User: The target is the copper-sensing transcriptional repressor CsoR from Bacillota.

Target sequence: MSEKEALINRLRRIEGQIKGLQKMVEEEKYCSDILMQVSAVRSAVNNVGKLVLEEHLRKCIDLPQDEEERERAIKELTELIAKYSN

Starting antibody Fv, numbered sequentially along each chain: VH: QVQLVQSGAEVKKPGSSVKVSCKASGYTFDYDSINWVRQAPGQGLEWMGEIDLDRGTAYYNEKFKAKATITADKSTSTAYMELSSLRSEDTAVYYCARSSWKIPPGMAYWGQGTTVTVSS VL: DIQMTQSPSSLSASVGDRVTITCRASQDVGLYLNWYQQKPGKAPKLLIYYAALLASGVPSRFSGSGSGTDFTFTISSLQPEDIATYFCQQFNGDIFTFGGGTKVEIK

Backbone model:
């Protein structure tokens, strides 16, 4: 399975979970059941972000050949991590 | 009611192929997939892969990627799994199962299983 | 792949006994863990989803707990109809994996 296809498949699973969550709210399911689904969705979205970041890191390590390009790649990665550290 | 009906048992010789079908009936398959799960005699369950009937895209467990080909026909709501270059260790019951990502998530609906026996 | 280690592989207990089965995941799977029951010659049946929630029609003597890597399945009072093999299954990764199963028998 390609990296792109794996990411799309994960996003499709999340889409289904969100549709399920909409249904739970419409049907007034217990708060605890809804929150468990919310927690699952949050974890799944976070995992997509981790995979995207991991792929970016791998490209930065594999492509740079000199010190200046490596330092720039590290700086870009550090800025990305800071943006997604919430 | 969602039902999954699989094709009948098969006895095959080594080196041949087999195509197992799984017909789904009932209402819509929004965001659902048809999964294939293998169970060798006396053994546990192994997930082989899945297919999204809407997109026709199959996703495989790498262990089975060279052995199995998963396809679907949306017009008949039928998924297929073809096993190639059969060997005796491919003797197993093969289940199809509908997975949902709504509620409950997971494989709540299973076919009856198809026994594939590979013997010389 | 995320490996699921299930123990014990088999057990025998008396009617009315409390039965406990464990699964450990090689990686954090959060709440993405289900439990299935399989009787001989039958397809598996979903009992518990999200580690702890009972599927529709499942008796309350069945329960599950845990998150992350360590999960427990319990039958509070074993009944004769509970003779089966029980499987955990993670569905957090790209590849779904099952535990090796636990065969439950009556003494």
């Amino acid at each position: 399975m390609s990296e792109k296809e794996a990411l799309i498949n994960r996003l499709r699973r999340i889409e289904g979970q969100i549709k399920g969550l909409q249904k739970m709210v419409e049907e007034e399911k217990y708060c605890s059941d809804i929150l468990m689904q919310v927690s699952a969705v949050r974890s799944a979205v976070n995992n997509v972000g981790k995979l995207v970041l991991e792929e970016h890191l791998r490209k930065c390590i594999d492509l740079p050949q000199d010190e200046e390009e490596r330092e720039r790649a590290i700086k870009e990665l550090t800025e990305l991590i800071a943006k997604y550290s919430n | 009611q969602v039902q999954l009906v699989q094709s009948g048992a098969e006895v095959k010789k080594p080196g041949s192929s087999v195509k197992v079908s799984c017909k789904a009936s009932g209402y819509t398959f929004d965001y659902d997939s048809i999964n294939w799960v293998r169970q060798a005699p006396g053994q546990g369950l192994e997930w082989m892969g899945e297919i999204d009937l809407d997109r026709g895209t199959a996703y495989y467990n790498e262990k089975f990627k060279a052995k199995a080909t998963i396809t679907a026909d949306k017009s008949t709501s039928t998924a297929y799994m073809e096993l190639s270059s059969l060997r005796s260790e491919d003797t197993a019951v093969y289940y199809c199962a509908r997975s949902s990502w709504k509620i409950p998530p997971g494989m709540a609906y299973w076919g009856q299983g198809t026994t594939v026996t590979v013997s010389s | 792949d995320i490996q699921m280690t299930q123990s014990p592989s088999s057990l025998s207990a008396s009617v009315g006994d409390r039965v406990t089965i464990t699964c450990r995941a090689s990686q954090d799977v959060g709440l993405y863990l289900n439990w299935y029951q399989q009787k001989p010659g039958k397809a598996p049946k979903l009992l518990i989803y999200y580690a702890a929630l009972l599927a529709s029609g499942v008796p309350s003597r069945f329960s599950g707990s845990g998150s992350g890597t360590d999960f427990t399945f319990t039958i509070s009072s074993l009944q004769p109809e509970d003779i089966a093999t029980y499987f955990c299954q993670q569905f957090n990764g790209d590849i779904f994996t099952f535990g090796g199963g636990t065969k439950v028998e009556i003494k």

Model: The complexes are computed models, and the binding outcomes are predictions drawn from them rather than measurements.

User: The first mutant combines VH S99P with VL L53N and F96V. VH Ser99 has no stable contact, while VL Leu53 rests on target Met36 and VL Phe96 on target Arg13. What happens?

Model: Predicted binding is weaker, so the starting design remains the incumbent. The mutant cannot be placed reliably on the target, so contacts cannot show which mutation is responsible.

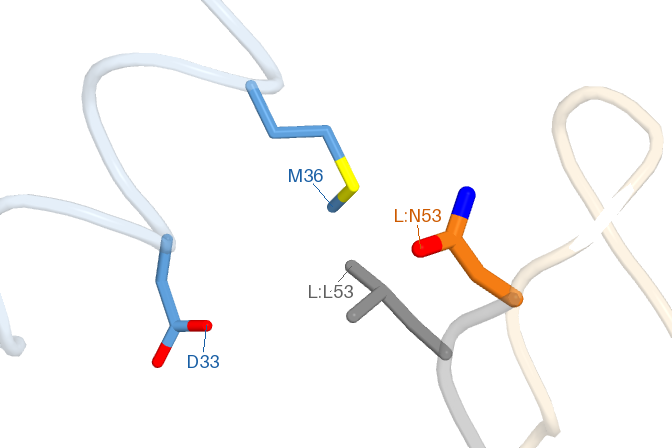
VL L53N near target Asp33 and Met36, with the old side chain gray, the new one orange and target residues blue. The close-ups each come from a single predicted structure, whose polar contacts are dashed; some don't hold up in repeat predictions, and the text doesn't count them.

User: What about VH K102E and I103N? In CDR-H3, Lys102 lies against target Gly20, and Ile103 against target Met24 and Gln37.

Model: This mutant ranks better and becomes the incumbent. VH Glu102 meets target Gly16 and Lys19 and forms a salt bridge with Lys23, while VH Asn103 only grazes target Met24. An acid probably suits this lysine-bearing patch, though the two mutations are not separated.

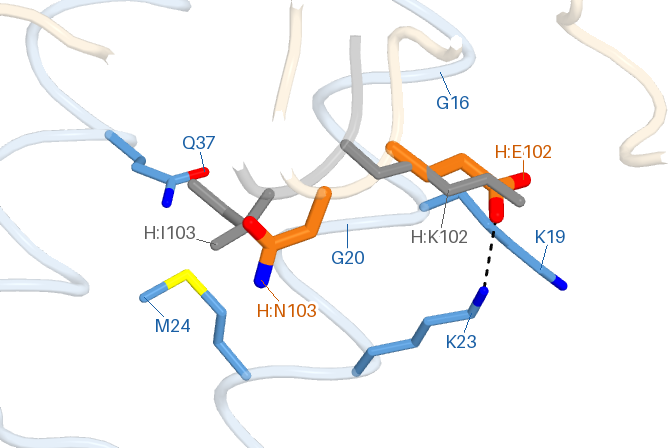
VH K102E and I103N with target Lys19, Gly20, Lys23, Met24 and Gln37.

User: Next are VH Y31L and Y59F. VH Tyr31 touches target Glu15, Gly16 and Lys19, with a backbone hydrogen bond to Arg12. VH Tyr59 touches target Met1 and Asn9.

Model: Predicted binding is essentially unchanged, and the incumbent stays. VH Leu31 still reaches target Glu15 and Lys19, and VH Phe59 adds target Glu5 and Ala6. Neither tyrosine hydroxyl seems essential here.

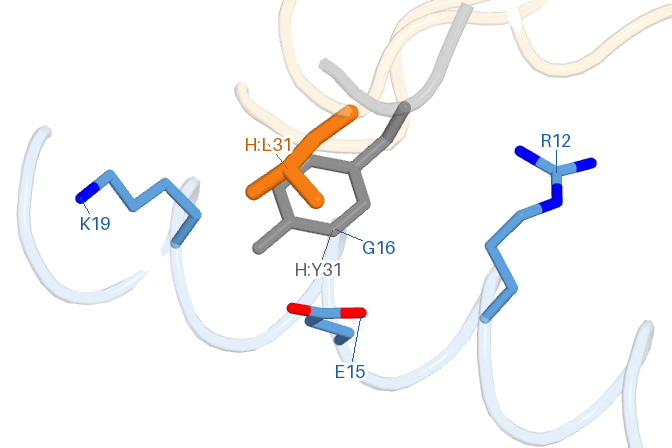
VH Y31L with target Arg12, Glu15, Gly16 and Lys19.

User: How do VH D52F and W101Y fare? VH Asp52 forms a salt bridge with target Arg12. VH Trp101 covers target Arg13, Gly16 and Gln17, sharing a backbone hydrogen bond with Gln17.

Model: They are expected to enhance affinity greatly, and both are carried forward. The antibody shifts on the target. VH Phe52 lies against target Arg12 and Arg13, while VH Tyr101 contacts target Gly20, Lys23 and Met24 and hydrogen-bonds to Glu27 and Lys29. VH Phe29 also reaches target Lys19 and Gly20. A ring against the arginines and a hydroxyl with polar partners may both contribute.

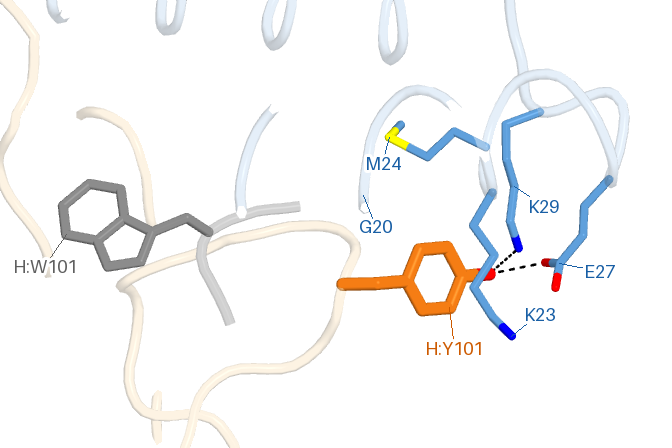
VH W101Y with target Gly20, Lys23, Met24, Glu27 and Lys29, the old binder overlaid on the new pose.

User: Consider VL L53K, D94T and F96W. VL Leu53 touches target Met36, and VL Phe96 target Arg13. VL Asp94 touches target Ala6, pairs with Arg10 and makes a backbone hydrogen bond to Arg13.

Model: The mutant ranks far worse and is dropped. No dependable pose emerges, so its contacts are unknown. Removing the acid beside target Arg10 is one possible cause.

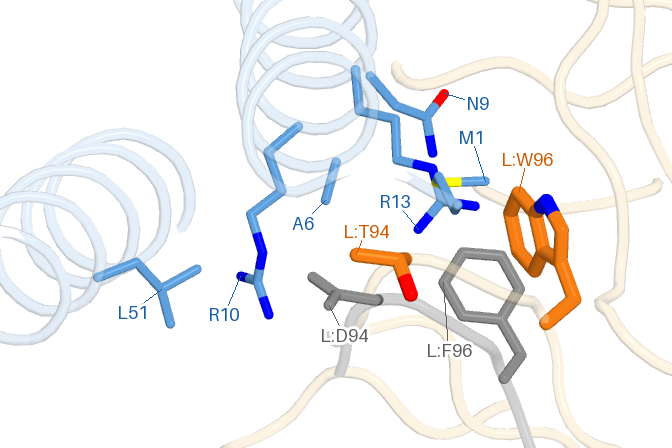
VL D94T and F96W near target Ala6, Asn9, Arg10 and Arg13.

User: Suppose VL L53K and F96W come with VL F91S instead. The first two sites again start on target Met36 and Arg13, and VL Phe91 has no consistent contact.

Model: Predicted binding is stronger, making this the incumbent. VL Lys53 keeps target Met36 and adds a salt bridge to Asp33, VL Trp96 stays on target Arg13, and VL Ser91 has no regular partner. Elsewhere, VH Asp54 pairs with target Arg12, and VL Tyr32 hydrogen-bonds to target Gln17. Lysine plausibly supplies both packing and a complementary charge. The comparison points to D94T as the previous mutant's problem, although F91S also differs.

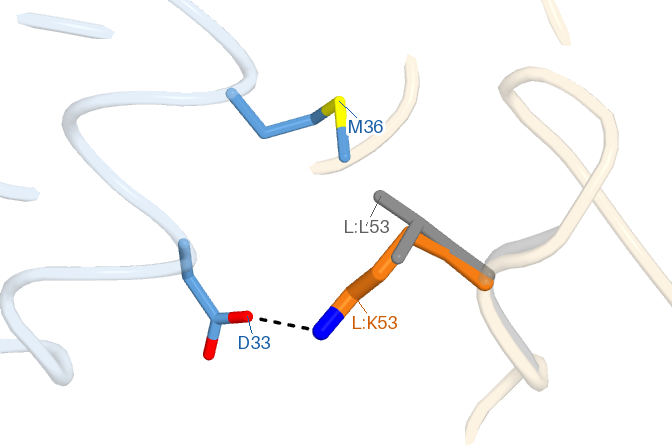
VL L53K with target Asp33 and Met36.

User: What do VH Y59R and E102Y do? VH Tyr59 lies along target Glu5, Ala6 and Asn9, and VH Glu102 now pairs with target Lys29.

Model: They are predicted to impair binding severely, so neither is kept. VH Arg59 touches target Met1 and sits close to Arg13, while VH Tyr102 moves to target Lys19 and Gly20. Charge repulsion and the lost salt bridge are both likely costs on this basic surface.

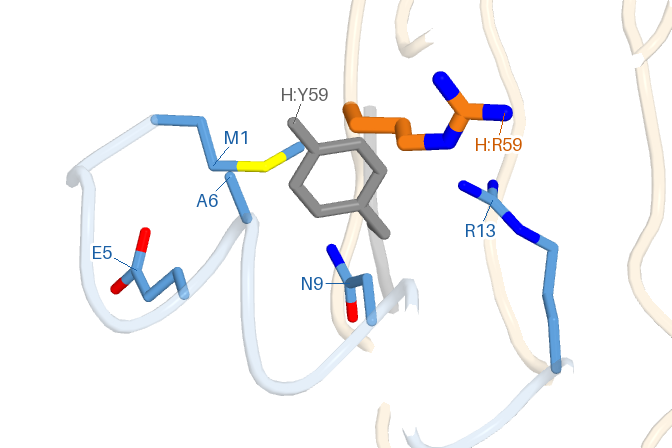
VH Y59R with target Met1, Glu5, Ala6, Asn9 and Arg13.

User: Now take VH R55K and Y101N with VL Y50R. VH Arg55 touches target Arg12 despite their like charges. VH Tyr101 spans the target patch from Gly20 to Lys29, and VL Tyr50 covers target Met36, Gln37 and Ala40.

Model: This ranks worse, and the incumbent holds. VH Lys55 stays on target Arg12, but VH Asn101 retains only target Lys23, and VL Arg50 only target Gln37. VH Asp54 also loses its salt bridge. Reduced packing at the two tyrosine sites may explain the decline.

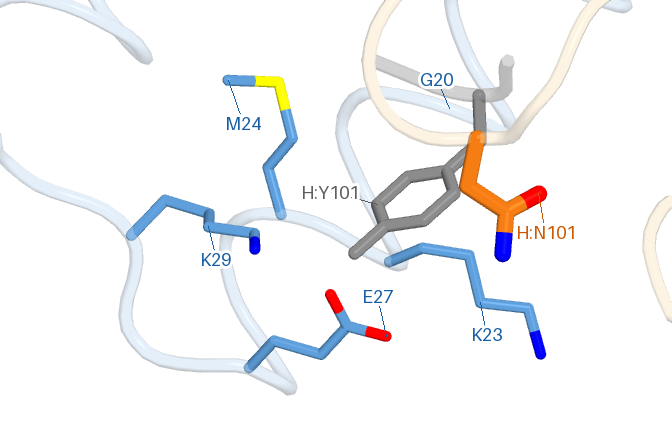
VH Y101N with target Gly20, Lys23, Met24, Glu27 and Lys29.

User: And VH E50D, D54W and Y101E? VH Glu50 hydrogen-bonds to target Asn9 and pairs with Arg13. VH Asp54 pairs with target Arg12, and VH Tyr101 has its packing and hydrogen bonds around target Glu27 and Lys29.

Model: Predicted binding is much weaker, and the mutant is set aside. VH Asp50 keeps target Arg13 but loses Asn9, and VH Trp54 finds no lasting contact. VH Glu101 bridges to target Lys23 but gives up Met24, Glu27 and Lys29. New charge pairing apparently cannot offset the combined losses.

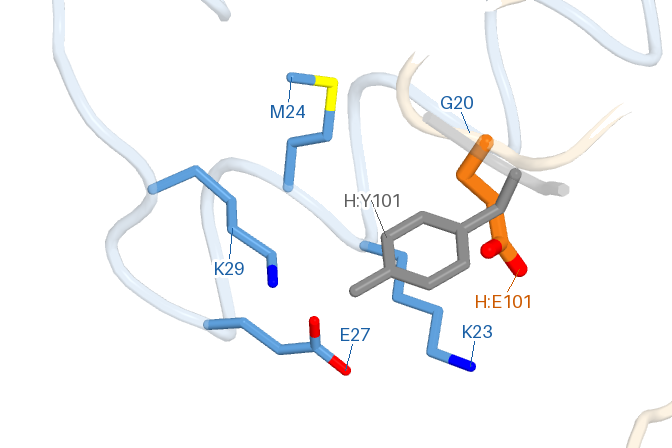
VH Y101E with target Gly20, Lys23, Met24, Glu27 and Lys29.

User: Another mutant joins VH E50D with VH R55F and Y59L. VH Glu50 engages target Asn9 and Arg13, VH Arg55 target Arg12, and VH Tyr59 target Glu5, Ala6 and Asn9.

Model: It is expected to reduce affinity sharply and is not retained. VH Asp50 again keeps only target Arg13, VH Phe55 rests on target Arg12, and VH Leu59 touches target Met1 and Asn9. The unchanged VH Tyr101 slips from target Gly20 and Lys23 toward Arg13 and Gly16. The shorter acid may lack reach, and these CDR-H2 mutations together seem to disturb where CDR-H3 sits.

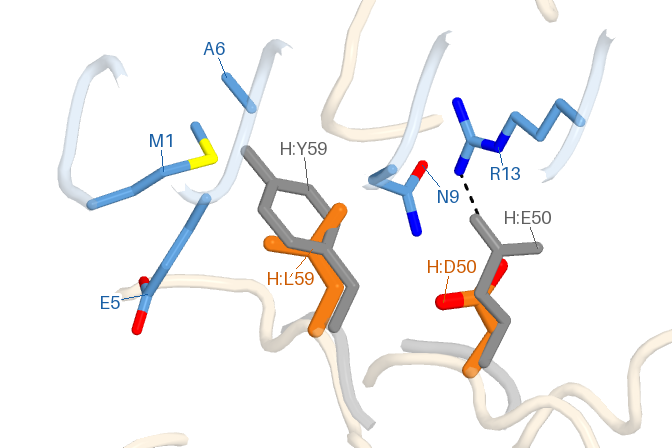
VH Y59L and E50D with target Met1, Glu5, Ala6, Asn9 and Arg13.

User: How about VH S100N and VL L31I? VH Ser100 has no persistent contact, and VL Leu31 touches target Ala40.

Model: The ranking is about level, leaving the incumbent in place. VH Asn100 still lacks a stable partner, and VL Ile31 only brushes target Met36 and Ala40. Both positions appear peripheral.

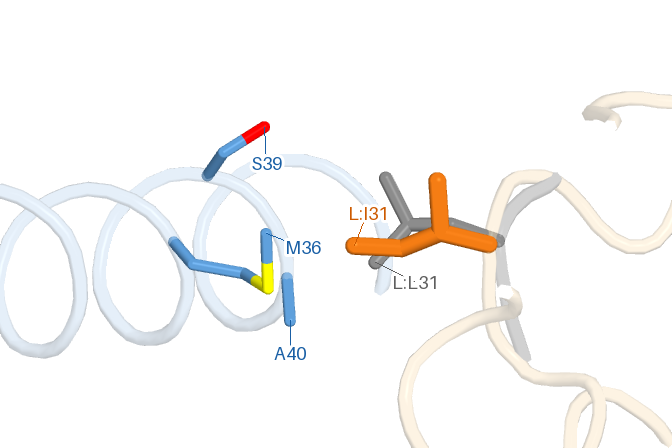
VL L31I with target Met36, Ser39 and Ala40.

User: What follows from VH F29Y and D54N? VH Phe29 lies over target Gly16, Lys19 and Gly20, and VH Asp54 pairs with target Arg12.

Model: Expected affinity hardly moves, so neither is adopted. VH Tyr29 stays on target Lys19 and Gly20 and hydrogen-bonds to the Gly16 backbone. VH Asn54 loses the salt bridge, while VH Arg55 gains one with target Glu15. Gains and losses may cancel, or these bonds may matter little.

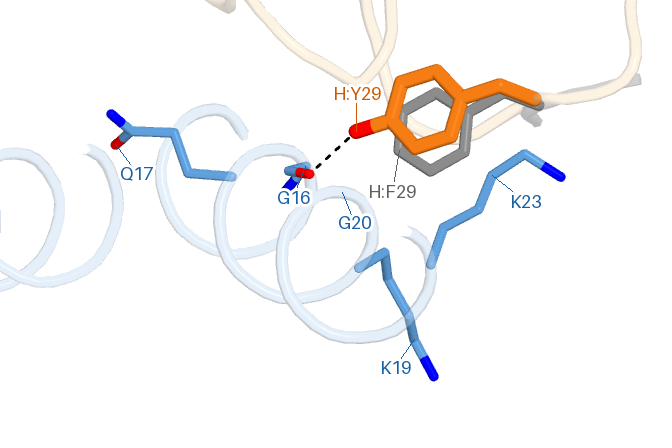
VH F29Y with target Gly16, Lys19 and Gly20.

User: Next come VL Y32S, D94Y and W96D. VL Tyr32 packs and hydrogen-bonds with target Gln17 and Ala40. VL Asp94 engages target Arg10 and Arg13, and VL Trp96 leans on target Arg13.

Model: These are predicted to impair binding and are discarded. VL Ser32 loses its hold, VL Tyr94 turns to target Ala6 and Leu51, and VL Asp96 forms a salt bridge with target Arg13. That bridge probably fails to replace the lost aromatic contacts and the pairing with target Arg10.

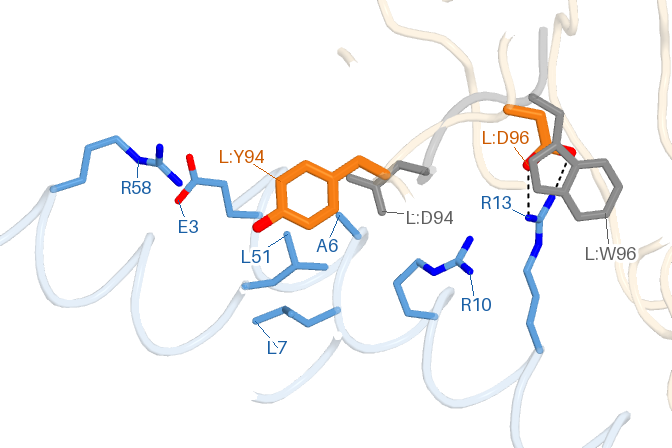
VL D94Y and W96D with target Ala6, Arg10, Arg13 and Leu51.

User: What about VL L31A and K53N? VL Leu31 touches target Ala40, while VL Lys53 pairs with target Asp33 and rests on Met36.

Model: The mutant ranks about the same, and the incumbent stays. VL Ala31 makes no regular contact, and VL Asn53 keeps only target Met36. The bridge to target Asp33 thus looks dispensable, though new contacts, such as VH Pro104 against target Gln37, could compensate.

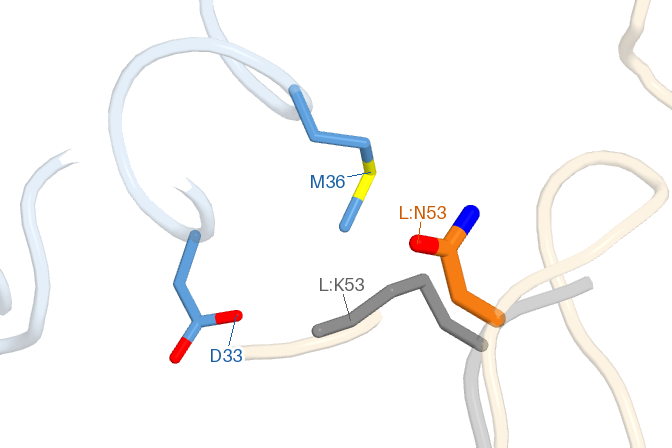
VL K53N with target Asp33 and Met36.

User: And VH E102N with VL W96A? VH Glu102 pairs with target Lys29, and VL Trp96 lies against target Arg13.

Model: Predicted binding is weaker, so both are left behind. VH Asn102 touches target Gly20 instead, VL Ala96 loses contact, and VH Tyr101 drifts from target Gly20 and Lys23 to Arg13. The missing charge, the missing ring or both could be responsible.

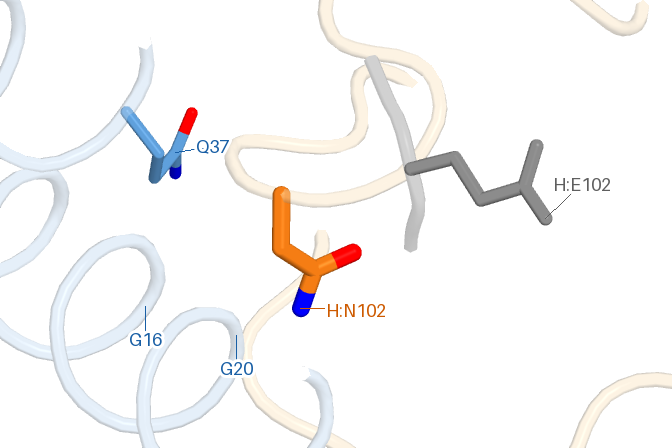
VH E102N with target Gly16, Gly20 and Gln37, the old binder overlaid on the new pose.

User: Which design is best overall?

Model: The incumbent, carrying VH D52F, W101Y, K102E and I103N with VL L53K, F91S and F96W. It ranks far better than the start, and its interface is predicted with moderate confidence.

Its sequence: VH: QVQLVQSGAEVKKPGSSVKVSCKASGYTFDYDSINWVRQAPGQGLEWMGEIFLDRGTAYYNEKFKAKATITADKSTSTAYMELSSLRSEDTAVYYCARSSYENPPGMAYWGQGTTVTVSS VL: DIQMTQSPSSLSASVGDRVTITCRASQDVGLYLNWYQQKPGKAPKLLIYYAAKLASGVPSRFSGSGSGTDFTFTISSLQPEDIATYFCQQSNGDIWTFGGGTKVEIK

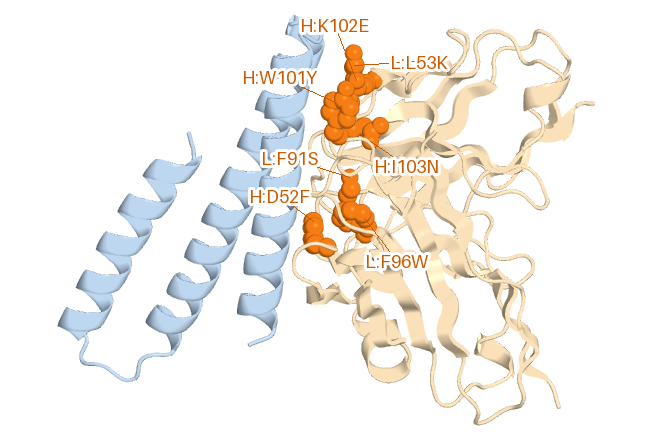
The whole final complex, with the target pale blue, the binder pale orange and side chains that differ from the start as orange spheres.

User: What does this target want from a binder?

Model: The predictions favor acids and aromatic rings against its basic helical face, although mutations come in groups and individual roles are inferred. Around target Arg10, Arg12 and Arg13, they favor glutamate at VH 50, aspartate at VL 94, and rings at VH 52 and VL 96. Nearby, VH 59 accepts tyrosine or phenylalanine. From target Gly20 to Lys29, they favor VH Tyr101 for packing and hydrogen bonds, with an acid at VH 102. VL Tyr32 and Tyr50 cover target Gln17, Met36, Gln37 and Ala40.

VH 31 and 100 and VL 31 and 53 appear more tolerant. The predictions argue against a positive charge at VH 59, shortening VH Glu50, removing the acids at VL 94 or VH 102, and trading the central rings for smaller side chains, even ones that make a new salt bridge.